The target is an acyltransferase from Bacteroidales.

Target sequence: MDDGSNVTIESNTTINGAEFWITEGMNITIGEDCMFAKNIELRTGDNHAIFQGNKRLNKGGSISIGNHVWIGANAKIMKGVVIPSGSVIGNASLVTKPLEEGNAIYAGTPTKLIKSNIYWYRDKKYRLLDRL

Starting minibinder sequence: MKKIKPLTITLKKDDSPIVRIDGKPYAVVEQYKEDDVDIFEIEGIDPDIYDGLSLIIKYDKDN

Here is the predicted structure of the unmutated complex.
Amino acid sequence: MDDGSNVTIESNTTINGAEFWITEGMNITIGEDCMFAKNIELRTGDNHAIFQGNKRLNKGGSISIGNHVWIGANAKIMKGVVIPSGSVIGNASLVTKPLEEGNAIYAGTPTKLIKSNIYWYRDKKYRLLDRL
Amino acid sequence: MKKIKPLTITLKKDDSPIVRIDGKPYAVVEQYKEDDVDIFEIEGIDPDIYDGLSLIIKYDKDN
């Protein structure tokens, strides 16, 4: 059995600057057509153990990012996070828990749901429009 | 703009990483250690294949 890790990045995803910290045998998977701005950090673990009594509190966890996810600059994505397809993660946001709703905007430290039922566009021509 | 092909990086405890682009193997461009953490930098990416990917992978195999 392999005891390594895998990083998988599907077609048409762009990343303008990121660090992936991979510990505890975890994986990072990133779907298609994602847009990562710069100075982004993904961590599958905390590098050091925290115990409460005899129980480990901070086990590592793989990170899964769906399709068509926009991650704003300076965002941090922590162990065990799932980001559903179509999500937007605001600039400088900290994601510490799996997110449940896709096609939504999340922001803050830690992130909170800001808007539902949204669609973002990679093509900058859309910034010229107030309505579709 | 050309389509950006899928990328897979397999990190192994005892061997150099395996990088595959659209299923084809490639060598890691730069690898070094910092505090027993293996650091792999993806550098010199062919713009016709990897336009738009800029990342550093830090792998702690002694977890």

All structures and binding outcomes here are predictions from a modeled interface, not measurements.

## Mutant 1: K13→S

Predicted affinity falls with K13→S, a substitution in a binder loop. The lysine rests against target D3 and forms a salt bridge with it, which a short, neutral serine cannot do. The lost charge may matter, but the mutant cannot be placed reliably on the target, so the cause is uncertain. The starting design remains the incumbent, the best design so far.

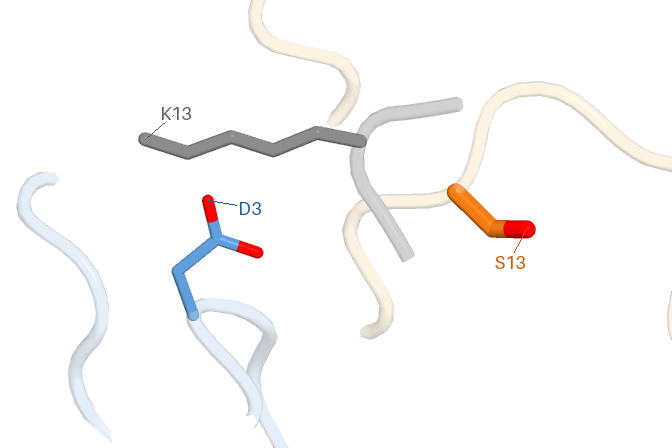
K13→S overlaid on the earlier pose near target D3, with the old side chain gray, the new one orange and target residues blue. Dashes in these pictures mark polar contacts in a single prediction; the discussion ignores those that don't recur across predictions.

## Mutant 2: I9→Y

With I9→Y in binder strand 1, predicted binding is weaker. The isoleucine lies against target V7, and their backbones hydrogen-bond as neighboring strands of a sheet do. Tyrosine may be too bulky here, although the model offers no dependable pose to show this. The binder keeps I9.

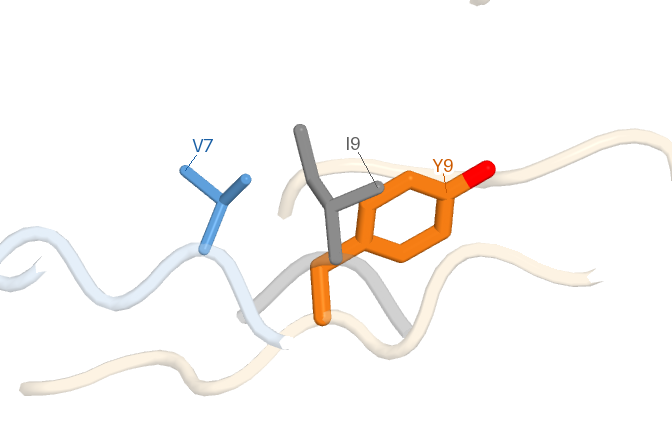
I9→Y beside target V7.

## Mutant 3: I57→F

I57→F, in binder strand 6, is predicted to destabilize the complex. The isoleucine only grazes target V7, F20 and I22, and with phenylalanine the binding pose becomes uncertain. Light contact with a hydrophobic patch apparently need not mean there is room for a rigid ring. I57 stays.

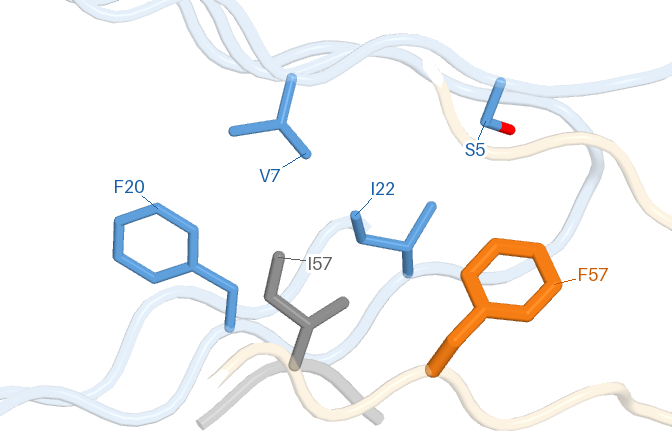
I57→F overlaid on the earlier pose, with target S5, V7, F20 and I22.

## Mutant 4: N63→R

Computed binding is about the same after N63→R at the binder's C-terminus. Asparagine sits against target E24, whereas arginine hardly reaches it. Opposite charges could pair here, but no salt bridge appears, perhaps because a long side chain at the chain's end is too mobile. The incumbent stands.

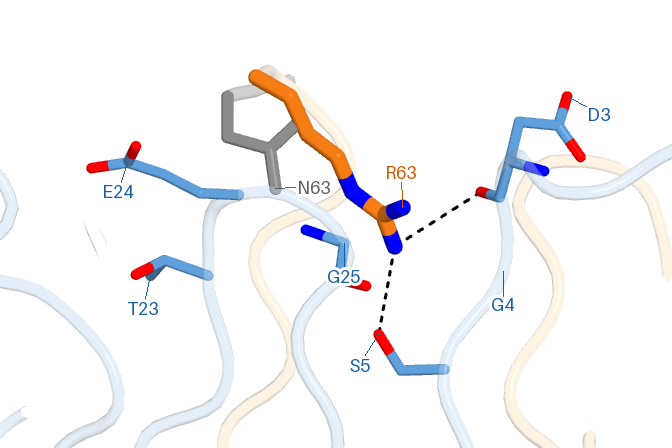
N63→R with nearby target residues, including T23, E24 and G25.

## Mutant 5: K3→L

Computed binding goes down with K3→L in the binder's N-terminal loop. The lysine makes only glancing contact with target N12, and the leucine mutant has no trustworthy placement. So faint a contact does not explain the loss. K3 is retained.

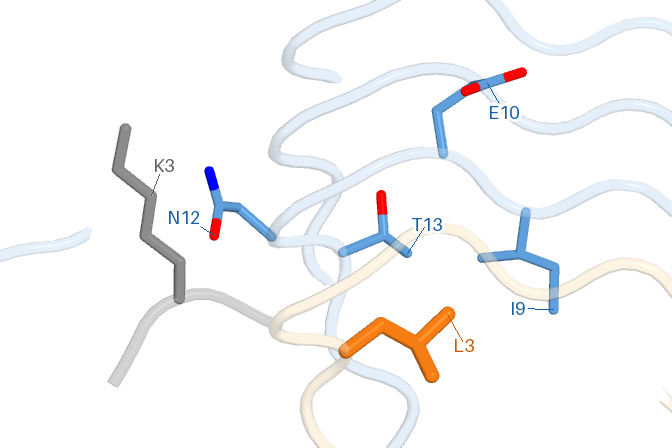
K3→L overlaid on the earlier pose, with target I9, E10, N12 and T13.

## Mutant 6: G52→A and L53→I

Together, G52→A and L53→I make predicted affinity rise sharply. Both sit in the binder loop leading into strand 6. Alanine preserves the glycine's backbone hydrogen bond to target I15. Isoleucine touches I15, as leucine did, and also reaches target T14.

Alanine restricts the backbone more than glycine, and isoleucine, branched at its β-carbon, favors an extended chain. The pair may therefore hold this segment in a shape suited to strand pairing, but neither can be credited alone. The double mutant becomes the incumbent.

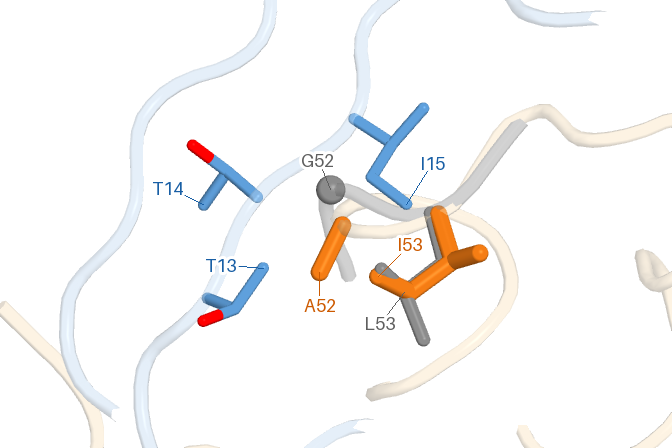
G52→A and L53→I beside target T13, T14 and I15.

## Mutant 7: L7→F and D60→E

Predicted binding is weaker when L7→F in binder strand 1 is combined with D60→E in strand 6. Phenylalanine keeps the backbone bond and packing with target I9, while glutamate keeps the backbone bond to target I22 and the contact with T23.

Elsewhere, binder P6 gains contact with target S11, but binder I9 and L11 lose their packing against target V7 and I22, respectively. A larger side chain may be displacing strand 1, though the two substitutions cannot be separated. Both are dropped.

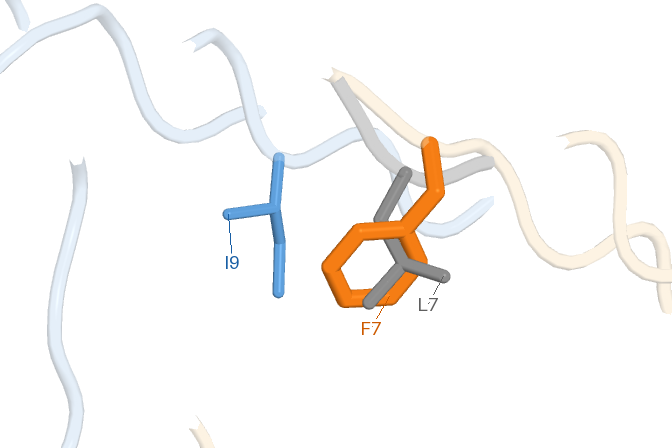
L7→F beside target I9.

## Mutant 8: L7→V

L7→V is predicted to stabilize the complex. Valine retains the backbone hydrogen bond to target I9 but gives up leucine's packing there. Binder K13 also loosens against target D3, as does binder I53 against target T14. These contacts do not explain the gain, which may instead reflect valine's strong preference for β-strands. The substitution joins the incumbent.

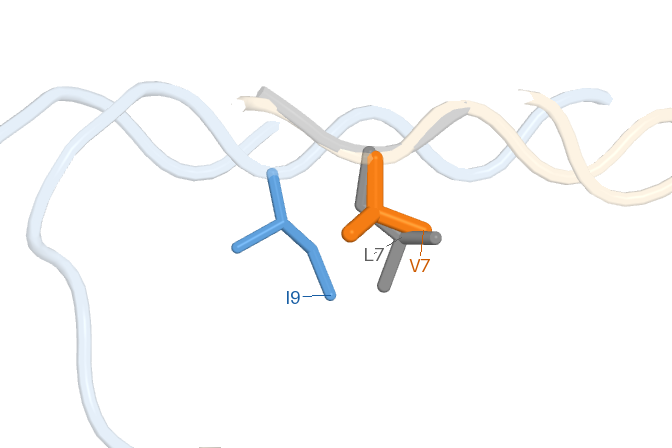
L7→V beside target I9.

## Mutant 9: S54→V

Predicted affinity falls steeply with S54→V in binder strand 6. The serine's backbone hydrogen-bonds to target I15, G17 and A18, whereas valine holds no lasting contact. Binder A52 also loses its bond to target I15, and binder L55 and D60 lose packing against target A18 and T23, respectively.

Valine usually suits strands, but here its extra bulk may keep the two backbones from approaching closely enough to pair. S54 stays.

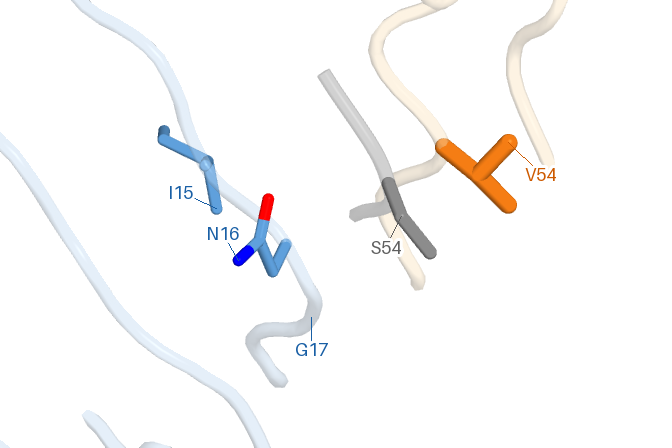
S54→V with target I15, N16 and G17.

## Mutant 10: K58→F

K58→F, in binder strand 6, leaves predicted affinity essentially level. Lysine forms a salt bridge with target E19 and leans on W21, while phenylalanine lies against both. The backbone bonds to target F20 and I22 persist. The ring's packing plausibly offsets the lost charge pair, and the incumbent keeps K58.

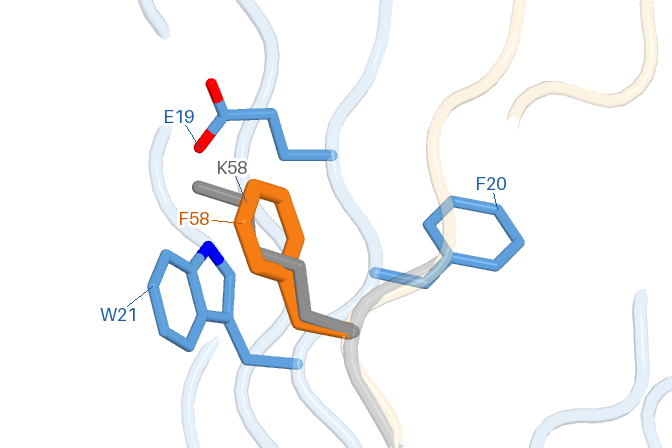
K58→F with target E19, F20 and W21.

## Mutant 11: K5→P

Computed binding goes up with K5→P in the binder's N-terminal loop. Both residues merely brush target S11, so direct contact does not account for it. Proline's ring restricts the backbone and may steady the neighboring binder I4 and P6, which meet target N12 and E10. This mutant is the new incumbent.

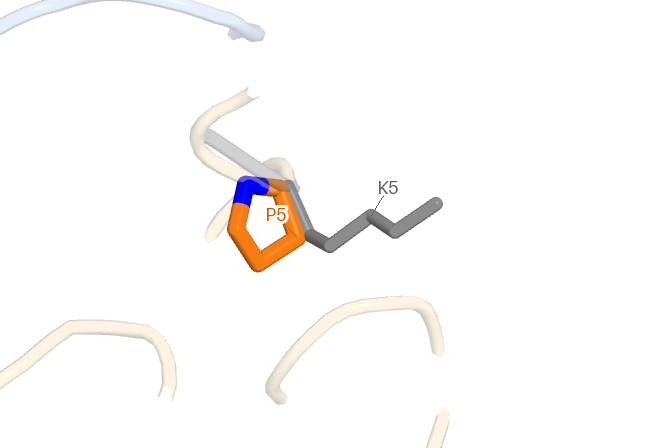
K5→P, with no target residue close enough to draw.

## Mutant 12: P5→A

After P5→A, predicted binding is weaker. Alanine has the same marginal contact with target S11 as proline. Since both alanine and lysine fare worse, the benefit probably comes from proline's constraint on the loop more than from removing a long, charged side chain. P5 is kept.

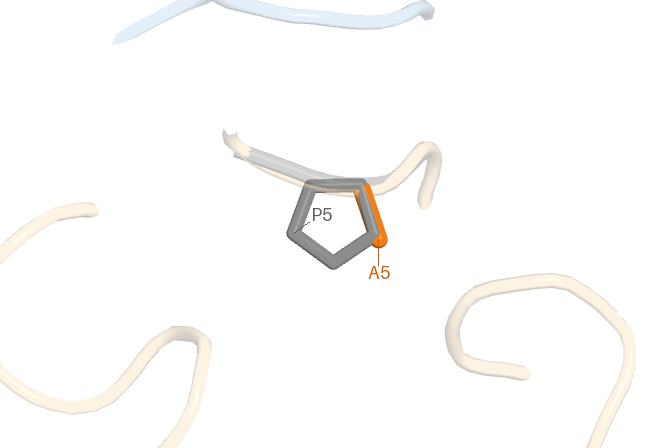
P5→A, with no target residue near enough to show.

## Mutant 13: I4→L and L55→I

The pairing of I4→L in the binder's N-terminal loop with L55→I in strand 6 is predicted to destabilize the complex greatly. Position 4 keeps its hydrogen bonds and packing with target N12. Position 55 still touches target F20 but trades A18 for I15.

Binder T10 gains a hydrogen bond to target N6 and binder I53 meets target I9, while binder I9 stops packing against target V7. This suggests an unfavorable rearrangement of hydrophobic contacts, which this mutant alone cannot assign to either substitution. Neither is adopted.

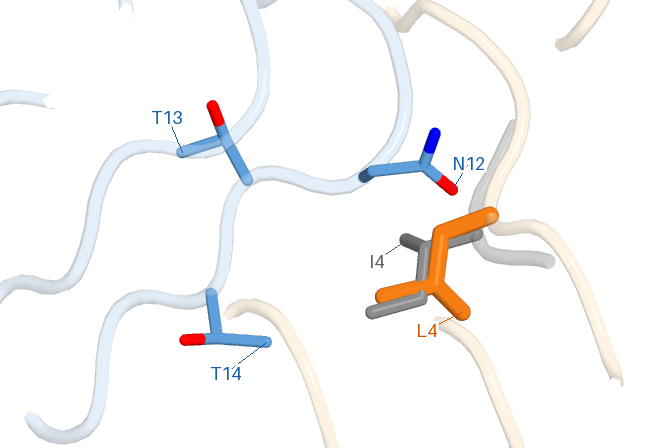
I4→L with target N12, T13 and T14.

## Mutant 14: K2→S

Predicted binding hardly moves with K2→S near the binder's N-terminus. Neither side chain engages the target consistently. Binder T10 picks up a hydrogen bond to target N6 without evident benefit, and the incumbent is unchanged.

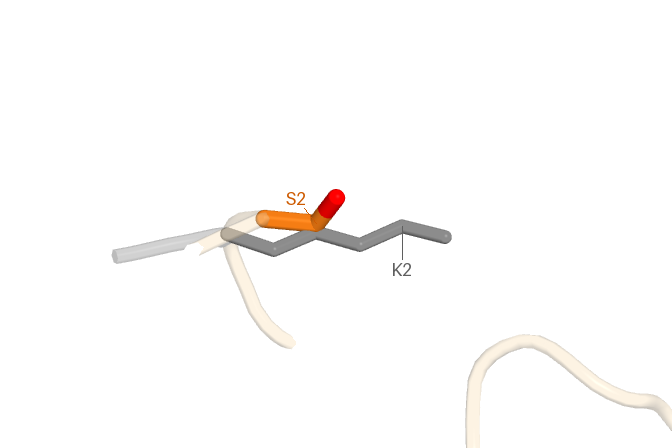
K2→S, with no target residue within drawing range.

## Mutant 15: I4→L

On its own, I4→L makes predicted affinity fall. The contacts with target N12 survive and binder T10 bonds to target N6, but binder D14 now lies near the like-charged target D3. That repulsion, or the loss of isoleucine's β-branching, may be responsible. The drop is smaller than in mutant 13, suggesting that L55→I adds to the harm there. I4 stays.

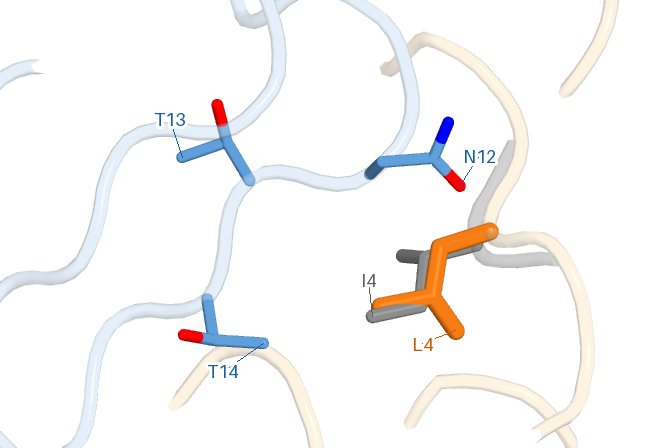
I4→L beside target N12, T13 and T14.

## Mutant 16: K58→F with P5 present

Repeated on the incumbent that carries P5, K58→F leaves computed binding about where it was. The salt bridge to target E19 again gives way to packing, with the target W21 contact and the backbone bonds intact. The exchange looks even in both backgrounds and is not carried forward.

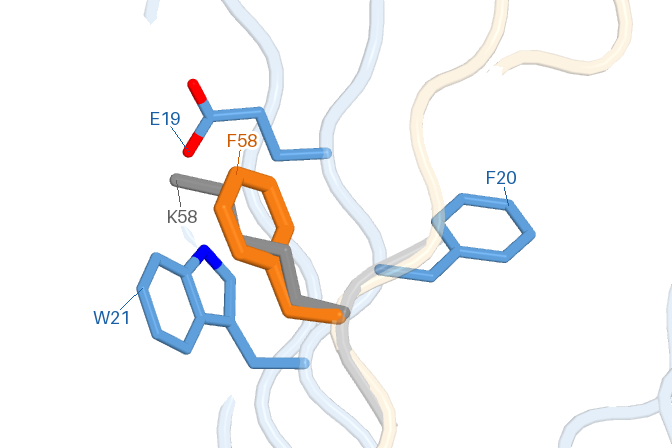
K58→F beside target E19, F20 and W21.

## Mutant 17: K58→R

Computed binding goes down with K58→R. Arginine reproduces lysine's salt bridge to target E19, its contact with W21 and its backbone bonds to F20 and I22, and binder T10 gains a bond to target N6. The contacts leave the decline unexplained, but conserving charge is evidently no guarantee. K58 remains.

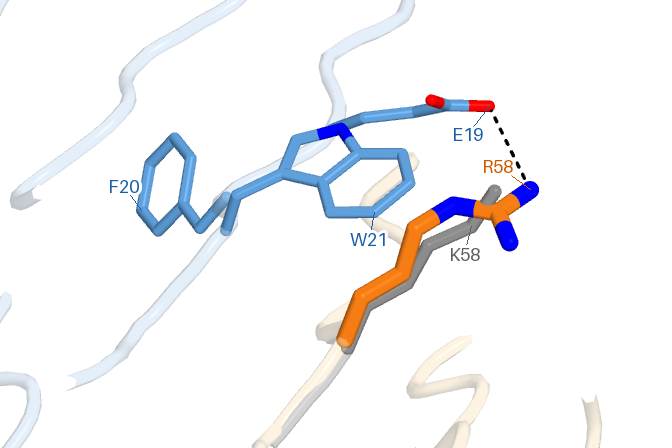
K58→R with target E19, F20 and W21.

## Mutant 18: K13→R

Predicted affinity holds roughly steady with K13→R. In the incumbent, this loop lysine now only skims target D3, while arginine settles against it and forms a salt bridge. The restored pair seems to add little, perhaps because water competes for both charges. The substitution is left out.

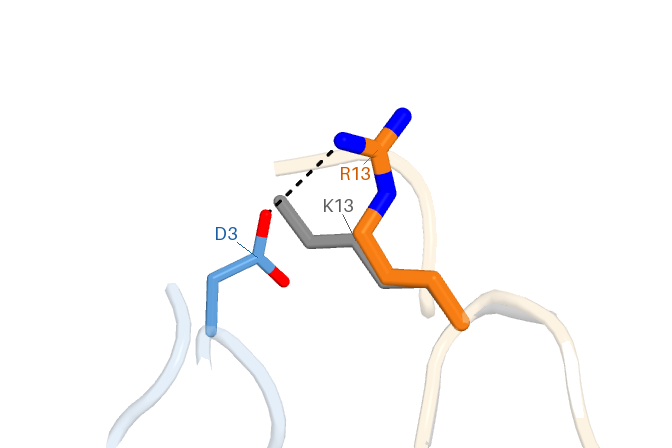
K13→R beside target D3.

## What the target wants

The best design overall is mutant 11, which carries K5→P, L7→V, G52→A and L53→I. Its predicted binding is far stronger than that of the starting design, and its interface is modeled with confidence.

Final sequence: MKKIPPVTITLKKDDSPIVRIDGKPYAVVEQYKEDDVDIFEIEGIDPDIYDAISLIIKYDKDN

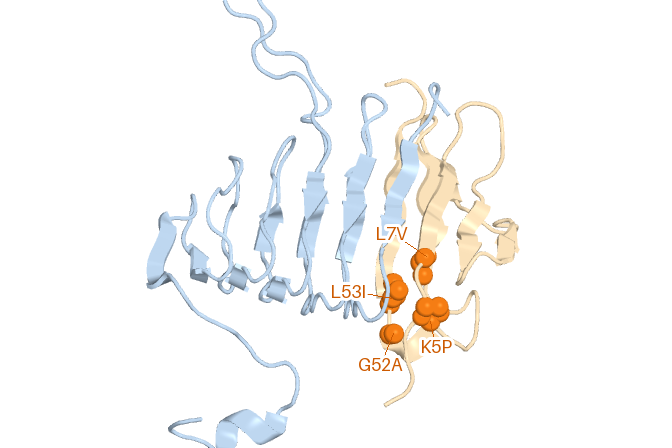
The whole final complex, with the target pale blue, the binder pale orange and side chains that differ from the start as orange spheres.

The predictions favor a binder that pairs backbones with two stretches of the target. Binder I4, V7, I9 and L11 follow target N12, I9, V7 and S5, while binder A52, S54, I56, K58 and D60 follow target I15 through I22. The gains seem to come mainly from supporting this geometry, with proline at binder position 5, valine at 7, and alanine at 52 together with isoleucine at 53.

Among the side chains tried, the predictions prefer isoleucine at binder positions 4, 9 and 57, a small serine at 54, and probably leucine at 55, against target A18 and F20. Binder position 58, facing target E19 and W21, accepts lysine or phenylalanine, and position 13 accepts lysine or arginine.

They argue against aromatic rings at binder positions 9 and 57, leucine at 3 or 4, serine at 13, arginine at 58 and especially valine at 54. An extra side-chain hydrogen bond or salt bridge appears to matter less to predicted binding than keeping the backbones closely paired.